A binder for this site on a putative prophage transcriptional regulator faces mixed chemistry. Leucine, isoleucine and alanine offer greasy surface, while a nearby lysine, a glutamate and several polar groups need either water or a suitable partner.

Target sequence: MQKSTGMRLKEERERLKLSQEAFGNIGGVKKLAQHKYEKDERAPDSNYLAALSLAGVDILYVLTGRRSPPPGEVFAESEEEKKLLENYRAIDSAARLNIQAVGDAFAKSQSALKVCKKIG

Starting nanobody (VHH) sequence: QLQLQESGPGLVKPSETLSLTCTVSGGSIRLIGFHWGWIRQPPGKGLEWIGDINYSGRANYNPSLENRVTISVDTSKNQFSLKLSSVTAADTAVYYCARGAVLTSGEREESVRGQGTLVTVSS

This is the structural model for those sequences.
């Protein structure tokens, strides 16, 4: 069963534990308009969606059904990082494990704290 | 899932400052649209709103407490705090931190609340 845009919007509101009135207020609309968006009776505009994005709503999911990457996911940010990833992807699995072990060792020696995605 | 956890001393002497911290996990206090608040419940009494603060540091206080209360936010630690000065036995209560949003009426709608921590003011 495919979820509609309105159903995914409701799902995001419930994930954030907000009433239709409070959620709509974040998006600059009253409760009735929010209700209609969730029932697919009216389409929200870009200003509404932008405001909800800043409150932590996954707008990509609402519009497409595809979840955004989790906050704090690591990305290649430079040409040197991209080149490192390209080289890593070009080597076999045994060599990849060796590179991972070296990377883990250096990272542990430079950090005294557990770093966990769930802390923040 | 978003969780709020109160921490701080459970016993405070009269005339001293009550200090509590709320640690937010499973979500970010940097997000716009929310107010991070403190409420308390004295023994045998109803809930009393103390105040709240948003990500930018803008605070709102209960007028009956505003001369003794300070709420602050530390977005880098995902925490917000309460300081209540010159405490008396009347400040003994269970203290809760909470996340709220503002309704069209201007009222705060609580969406998430911590489990609470008892603070006793006693010599």
């Amino acid at each position: 069963m495919q979820k509609s845009t309105g159903m995914r919007l409701k799902e995001e509101r419930e994930r954030l534990k907000l009433s239709q009135e409070a959620f709509g207020n974040i998006g600059g609309v009253k409760k009735l308009a929010q209700h209609k968006y969730e029932k697919d009776e009216r389409a929200p505009d870009s200003n509404y969606l932008a405001a909800l994005s800043l409150a932590g709503v996954d707008i990509l999911y609402v519009l497409t059904g595809r979840r955004s990457p989790p906050p704090g996911e690591v990305f290649a940010e430079s040409e040197e990082e991209k080149k490192l990833l390209e080289n890593y992807r070009a080597i076999d699995s045994a060599a990849r494990l060796n590179i991972q072990a070296v990377g883990d060792a250096f990272a542990k020696s430079q950090s005294a704290l557990k770093v966990c995605k769930k802390i923040g | 899932q978003l969780q709020l956890q109160e921490s701080g001393p459970g016993l405070v002497k009269p005339s001293e400052t009550l200090s509590l911290t709320c640690t937010v996990s499973g979500g970010s206090i940097r997000l716009i649209g929310f107010h991070w608040g403190w409420i308390r419940q004295p023994p045998g009494k109803g809930l009393e709103w103390i105040g709240d603060i948003n990500y930018s540091g803008r605070a709102n206080y209960n007028p009956s407490l505003e001369n003794r209360v300070t709420i602050s936010v530390d977005t880098s630690k995902n925490q917000f705090s309460l300081k209540l000065s010159s405490v008396t036995a009347a400040d003994t209560a269970v203290y809760y931190c909470a996340r709220g949003a503002v309704l069209t009426s201007g009222e705060r709608e609580e969406s998430v609340r911590g489990q609470g921590t008892l603070v006793t003011v006693s010599s």

All structures and binding effects described here are computed, not measured. Numbering runs sequentially along each chain, and residues belong to the binder unless marked as the target's. Each candidate is made from the template, the best design so far, which is initially the starting nanobody.

The first candidate combines L31G in CDR1 with T104G in CDR3. L31 rests against target A55 and G56, while T104 grazes target E21 and N25. The pair leaves the predicted hold looser than the template's. No reliable bound pose emerges, perhaps because glycine removes side-chain surface and makes both loops more flexible.

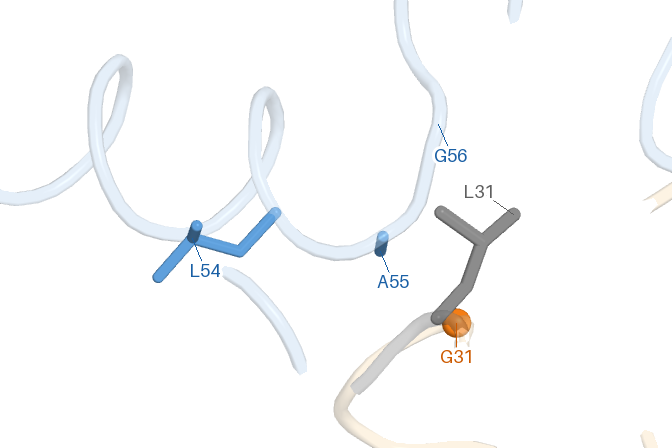
L31G laid onto the template's pose near target L54, A55 and G56, with the old side chain gray, the new residue orange and target residues blue. The close-ups each come from a single predicted structure, whose polar contacts are dashed; only those that persist from model to model count as bonds in the text.

T104G now comes with S111P, replacing a serine that brushes target K17 and L18. With these substitutions, predicted binding weakens. The complex is uncertain, though proline's restricted backbone may suit this stretch poorly.

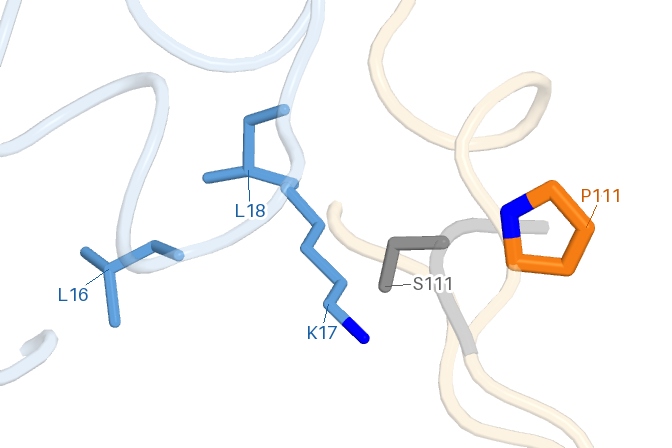
S111P laid onto the template's pose beside target L16, K17 and L18.

Next are I32L and S105D. I32 lies against target L54, their backbones joined by a hydrogen bond, whereas S105 has no lasting contact. Computed binding deteriorates relative to the template. Without a dependable pose, contacts cannot explain why.

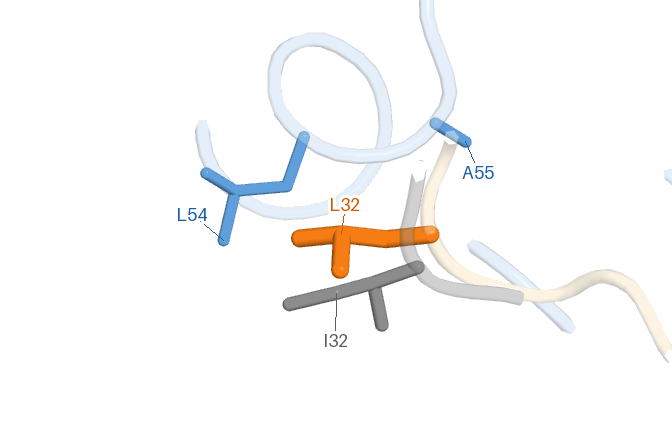
I32L overlaid on the template's pose near target L54 and A55.

Another candidate joins T104G to A101V, where the alanine only just reaches target L18 and A22. The predicted hold becomes far tighter, and this candidate becomes the template. V101 nestles against target A22 and I26, and G104 skims target N25, although E109 now sits near the like-charged target E21. Valine plausibly fills hydrophobic space that alanine leaves open, but its effect is not separated from the glycine's.

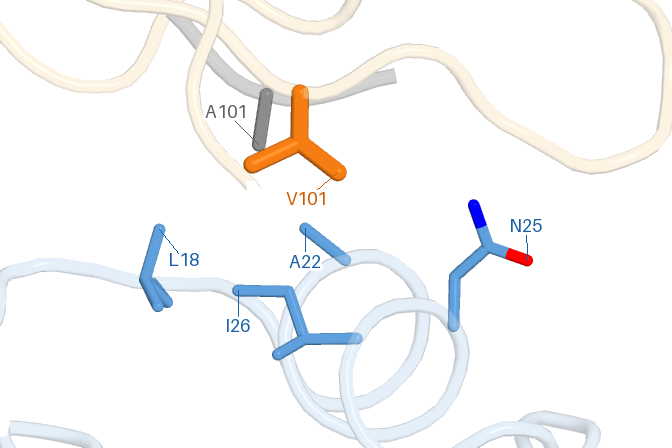
A101V among target L18, A22, N25 and I26.

R99W and S111G replace an arginine that hydrogen-bonds to the backbone of target L16 and the serine beside target K17 and L18. With both, modelled binding weakens sharply. No convincing pose remains, and losing arginine's long, flexible hydrogen-bond donor is one possible cause.

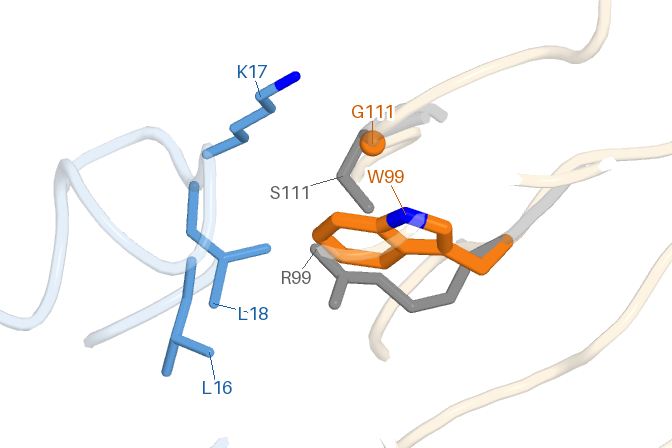
R99W and S111G placed on the template's pose near target L16, K17 and L18.

L31I and V112Y alter the leucine on target A55 and G56 and a valine lying against target K17. Predicted binding falls far below the template's. I31 keeps only target A55, while Y112 still meets target K17. Isoleucine's branching near the backbone may fit badly, or tyrosine may be too bulky.

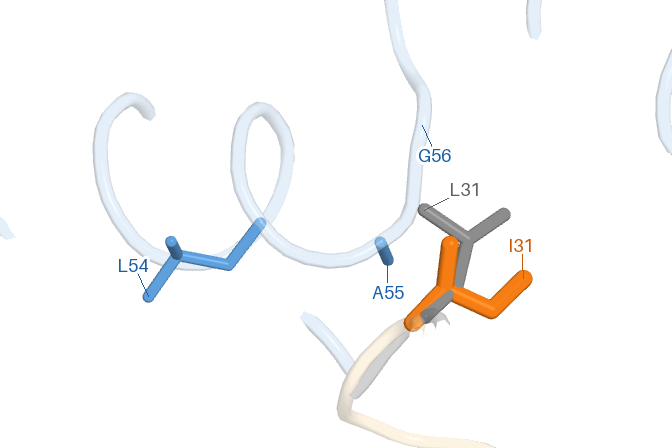
L31I beside target L54, A55 and G56.

L31W changes the same leucine, accompanied by V102R at a valine that grazes target N25. The expected hold stays about as it was, and the template is retained. W31 keeps the leucine's contacts and reaches target L16, R102 makes a backbone hydrogen bond to target N25, and R99 gains one to the backbone of target K17. Extra contacts need not bring a net benefit.

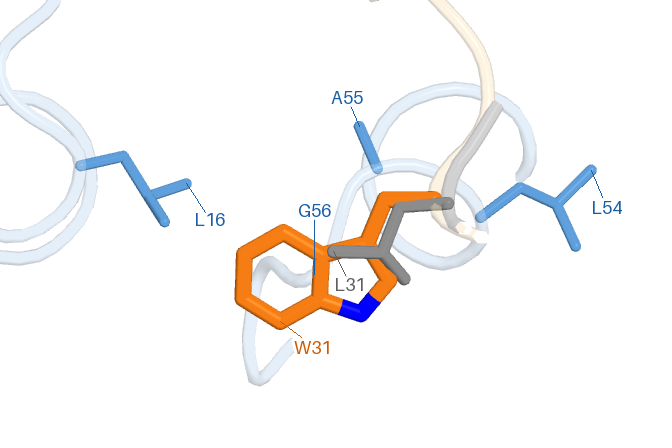
L31W with target L16, L54, A55 and G56.

V101L and L103H change the valine on target A22 and I26 and a leucine on target E21 and A22. With this pair, computed binding weakens greatly. The binder finds no trustworthy placement, suggesting that this helix face resists a longer side chain at 101, a polar ring at 103, or both.

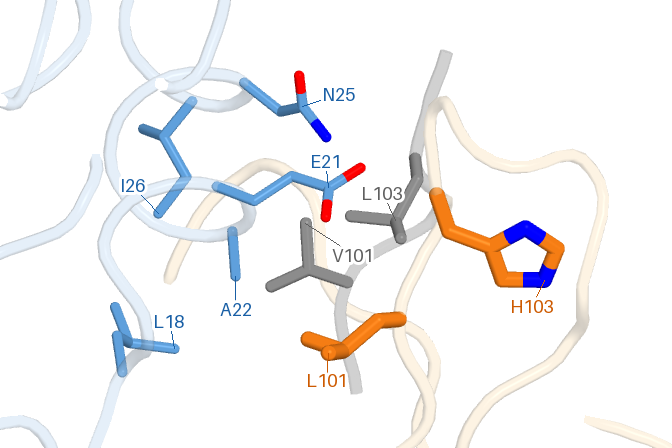
V101L and L103H with target L18, E21, A22, N25 and I26.

V101I revisits that valine, while S111Q lengthens the serine near target K17 and L18. Predicted binding deteriorates badly against the template, and the pose is unresolved. Both larger replacements for V101 thus accompany losses, hinting at limited room, though neither is tested alone.

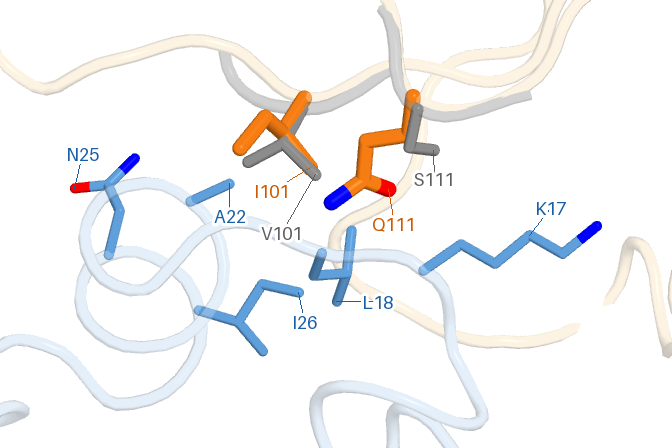
V101I and S111Q laid onto the template's pose near target K17, L18, A22, N25 and I26.

L31D and G33S replace the leucine on target A55 and G56 and a glycine lightly touching target I26. They leave the modelled hold far looser, with no clear pose. Aspartate's short, charged side chain may be costly to bury, or serine may crowd the space by the helix.

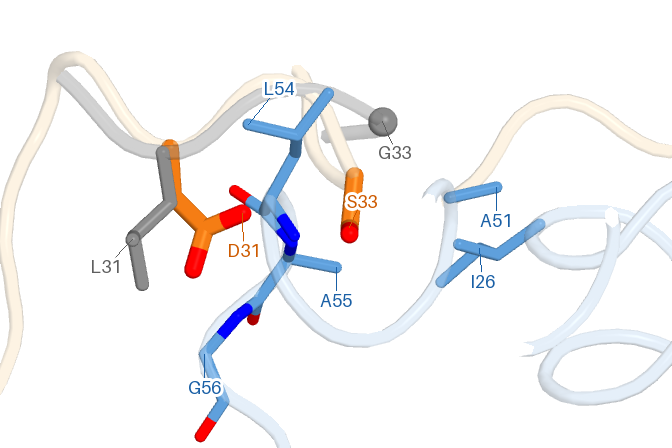
L31D and G33S overlaid on the template's pose near target I26, A51, L54, A55 and G56.

L31R and I32N put polar side chains in place of the two that cover target L54, A55 and G56. With them, predicted binding holds roughly steady, and the template stays. The same contacts persist, including the backbone hydrogen bond. Arginine's long hydrocarbon stem can probably stand in for leucine.

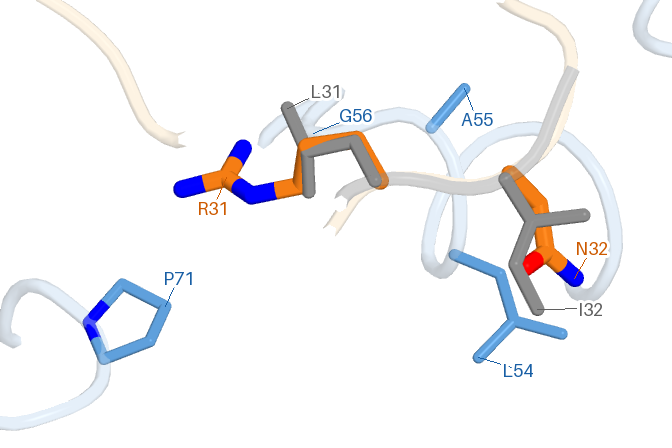
L31R and I32N with target L54, A55, G56 and P71.

I32R and S111N alter the isoleucine on target L54 and the serine brushing target K17 and L18. Computed binding improves over the template, and both substitutions are carried forward. R32 preserves the packing and backbone bond, N111 settles against target L18, and E109 is no longer close to target E21. Closer packing at 111 may help. Reduced repulsion seems insufficient by itself, since those glutamates also separate in the L31I and L31W candidates.

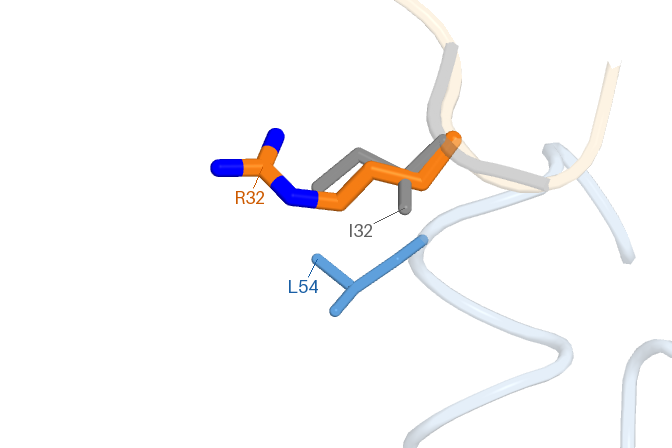
I32R beside target L54.

L103S and G104N replace the leucine on target E21 and A22 and the glycine skimming target N25. The predicted hold ends up far looser than the template's. S103 merely grazes target N25, N104 has no stable contact, and E109 loses a hydrogen bond to the backbone of target S19. Serine is probably too small and polar to cover the helix as leucine does, though asparagine may contribute.

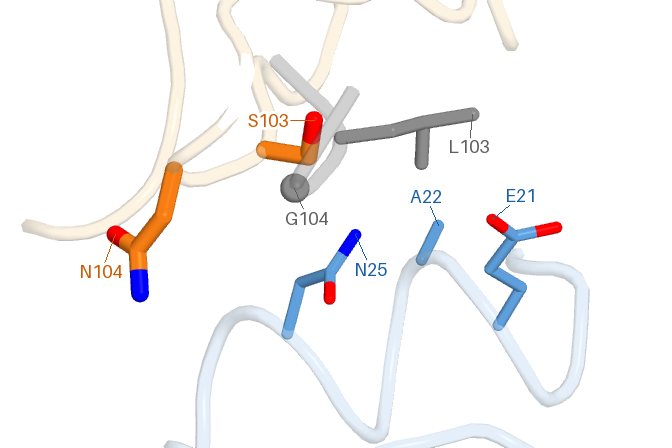
L103S and G104N near target E21, A22 and N25.

G104T restores the starting threonine, alongside V112E. In this template, G104 and V112 only brush target N25 and K17, respectively. With these substitutions, modelled binding improves, giving a new template. T104 rests on target N25 and makes a backbone hydrogen bond to it, while E112 lies along target K17 and forms a salt bridge. Either could explain the gain, and the result suggests that glycine at 104 is dispensable.

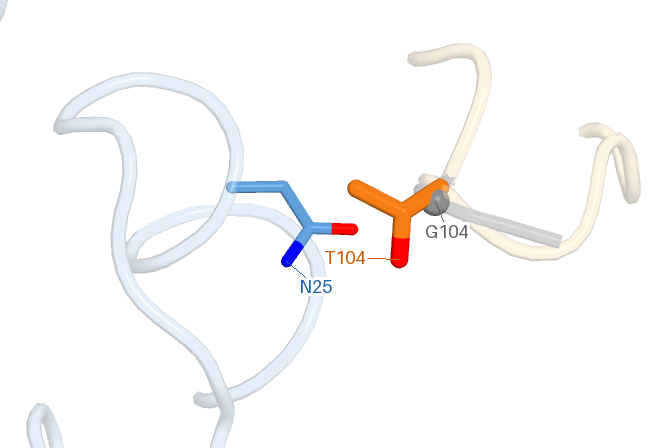
G104T beside target N25.

G33D and E112G change the glycine near target I26 and the glutamate paired with target K17. Predicted binding drops far below the template's, and no credible pose emerges. Glycine cannot form the salt bridge, and aspartate may push charge and bulk against a hydrophobic surface.

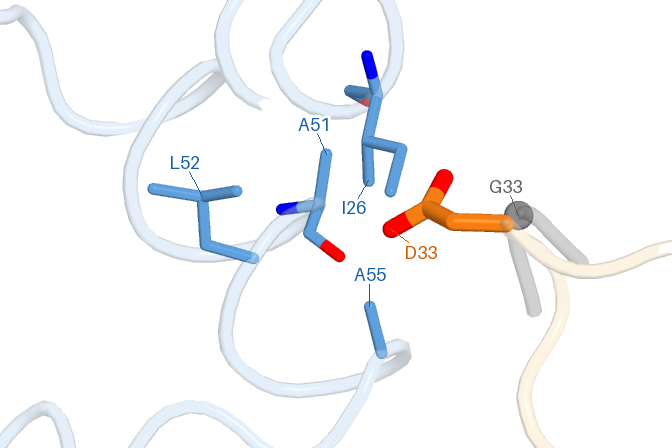
G33D laid onto the template's pose near target I26, A51, L52 and A55.

The best design carries I32R, A101V, S111N and V112E. It is predicted to bind far better than the start, with a confidently modelled interface.

Final sequence: QLQLQESGPGLVKPSETLSLTCTVSGGSIRLRGFHWGWIRQPPGKGLEWIGDINYSGRANYNPSLENRVTISVDTSKNQFSLKLSSVTAADTAVYYCARGVVLTSGEREENERGQGTLVTVSS

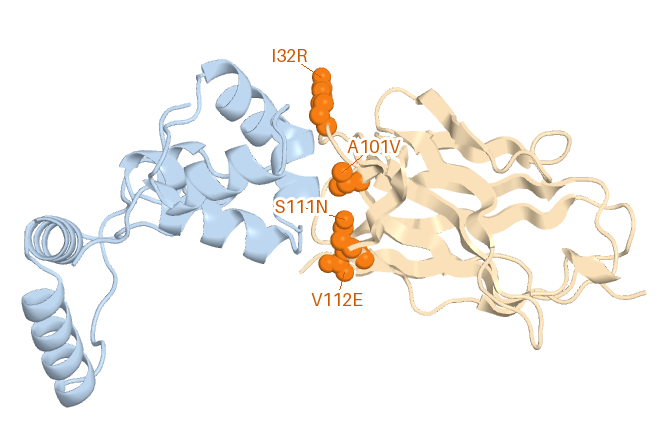
The whole final complex, with the target pale blue, the binder pale orange and side chains that differ from the start as orange spheres.

For this target, the predictions favor a closely fitted hydrophobic center: F34 on target L18, I26 and A55, a compact valine at 101 on target A22 and I26, and leucine at 103 across target E21 and A22. Position 31 suits a side chain long enough to cover target A55 and G56. Position 32 keeps its backbone bond to target L54 as isoleucine, asparagine or arginine, although the candidate with leucine fares worse.

Around that center, they favor polar side chains: R99 bonding to the backbone of target L16, T104 to target N25 and E109 to target S19, with N111 against target L18 and an acidic residue at 112 facing target K17. Because substitutions come in pairs, the warnings are inferences: avoid enlarging G33 or V101, placing glycine, aspartate or isoleucine at 31, making 103 polar, or trading R99 for a bulky aromatic.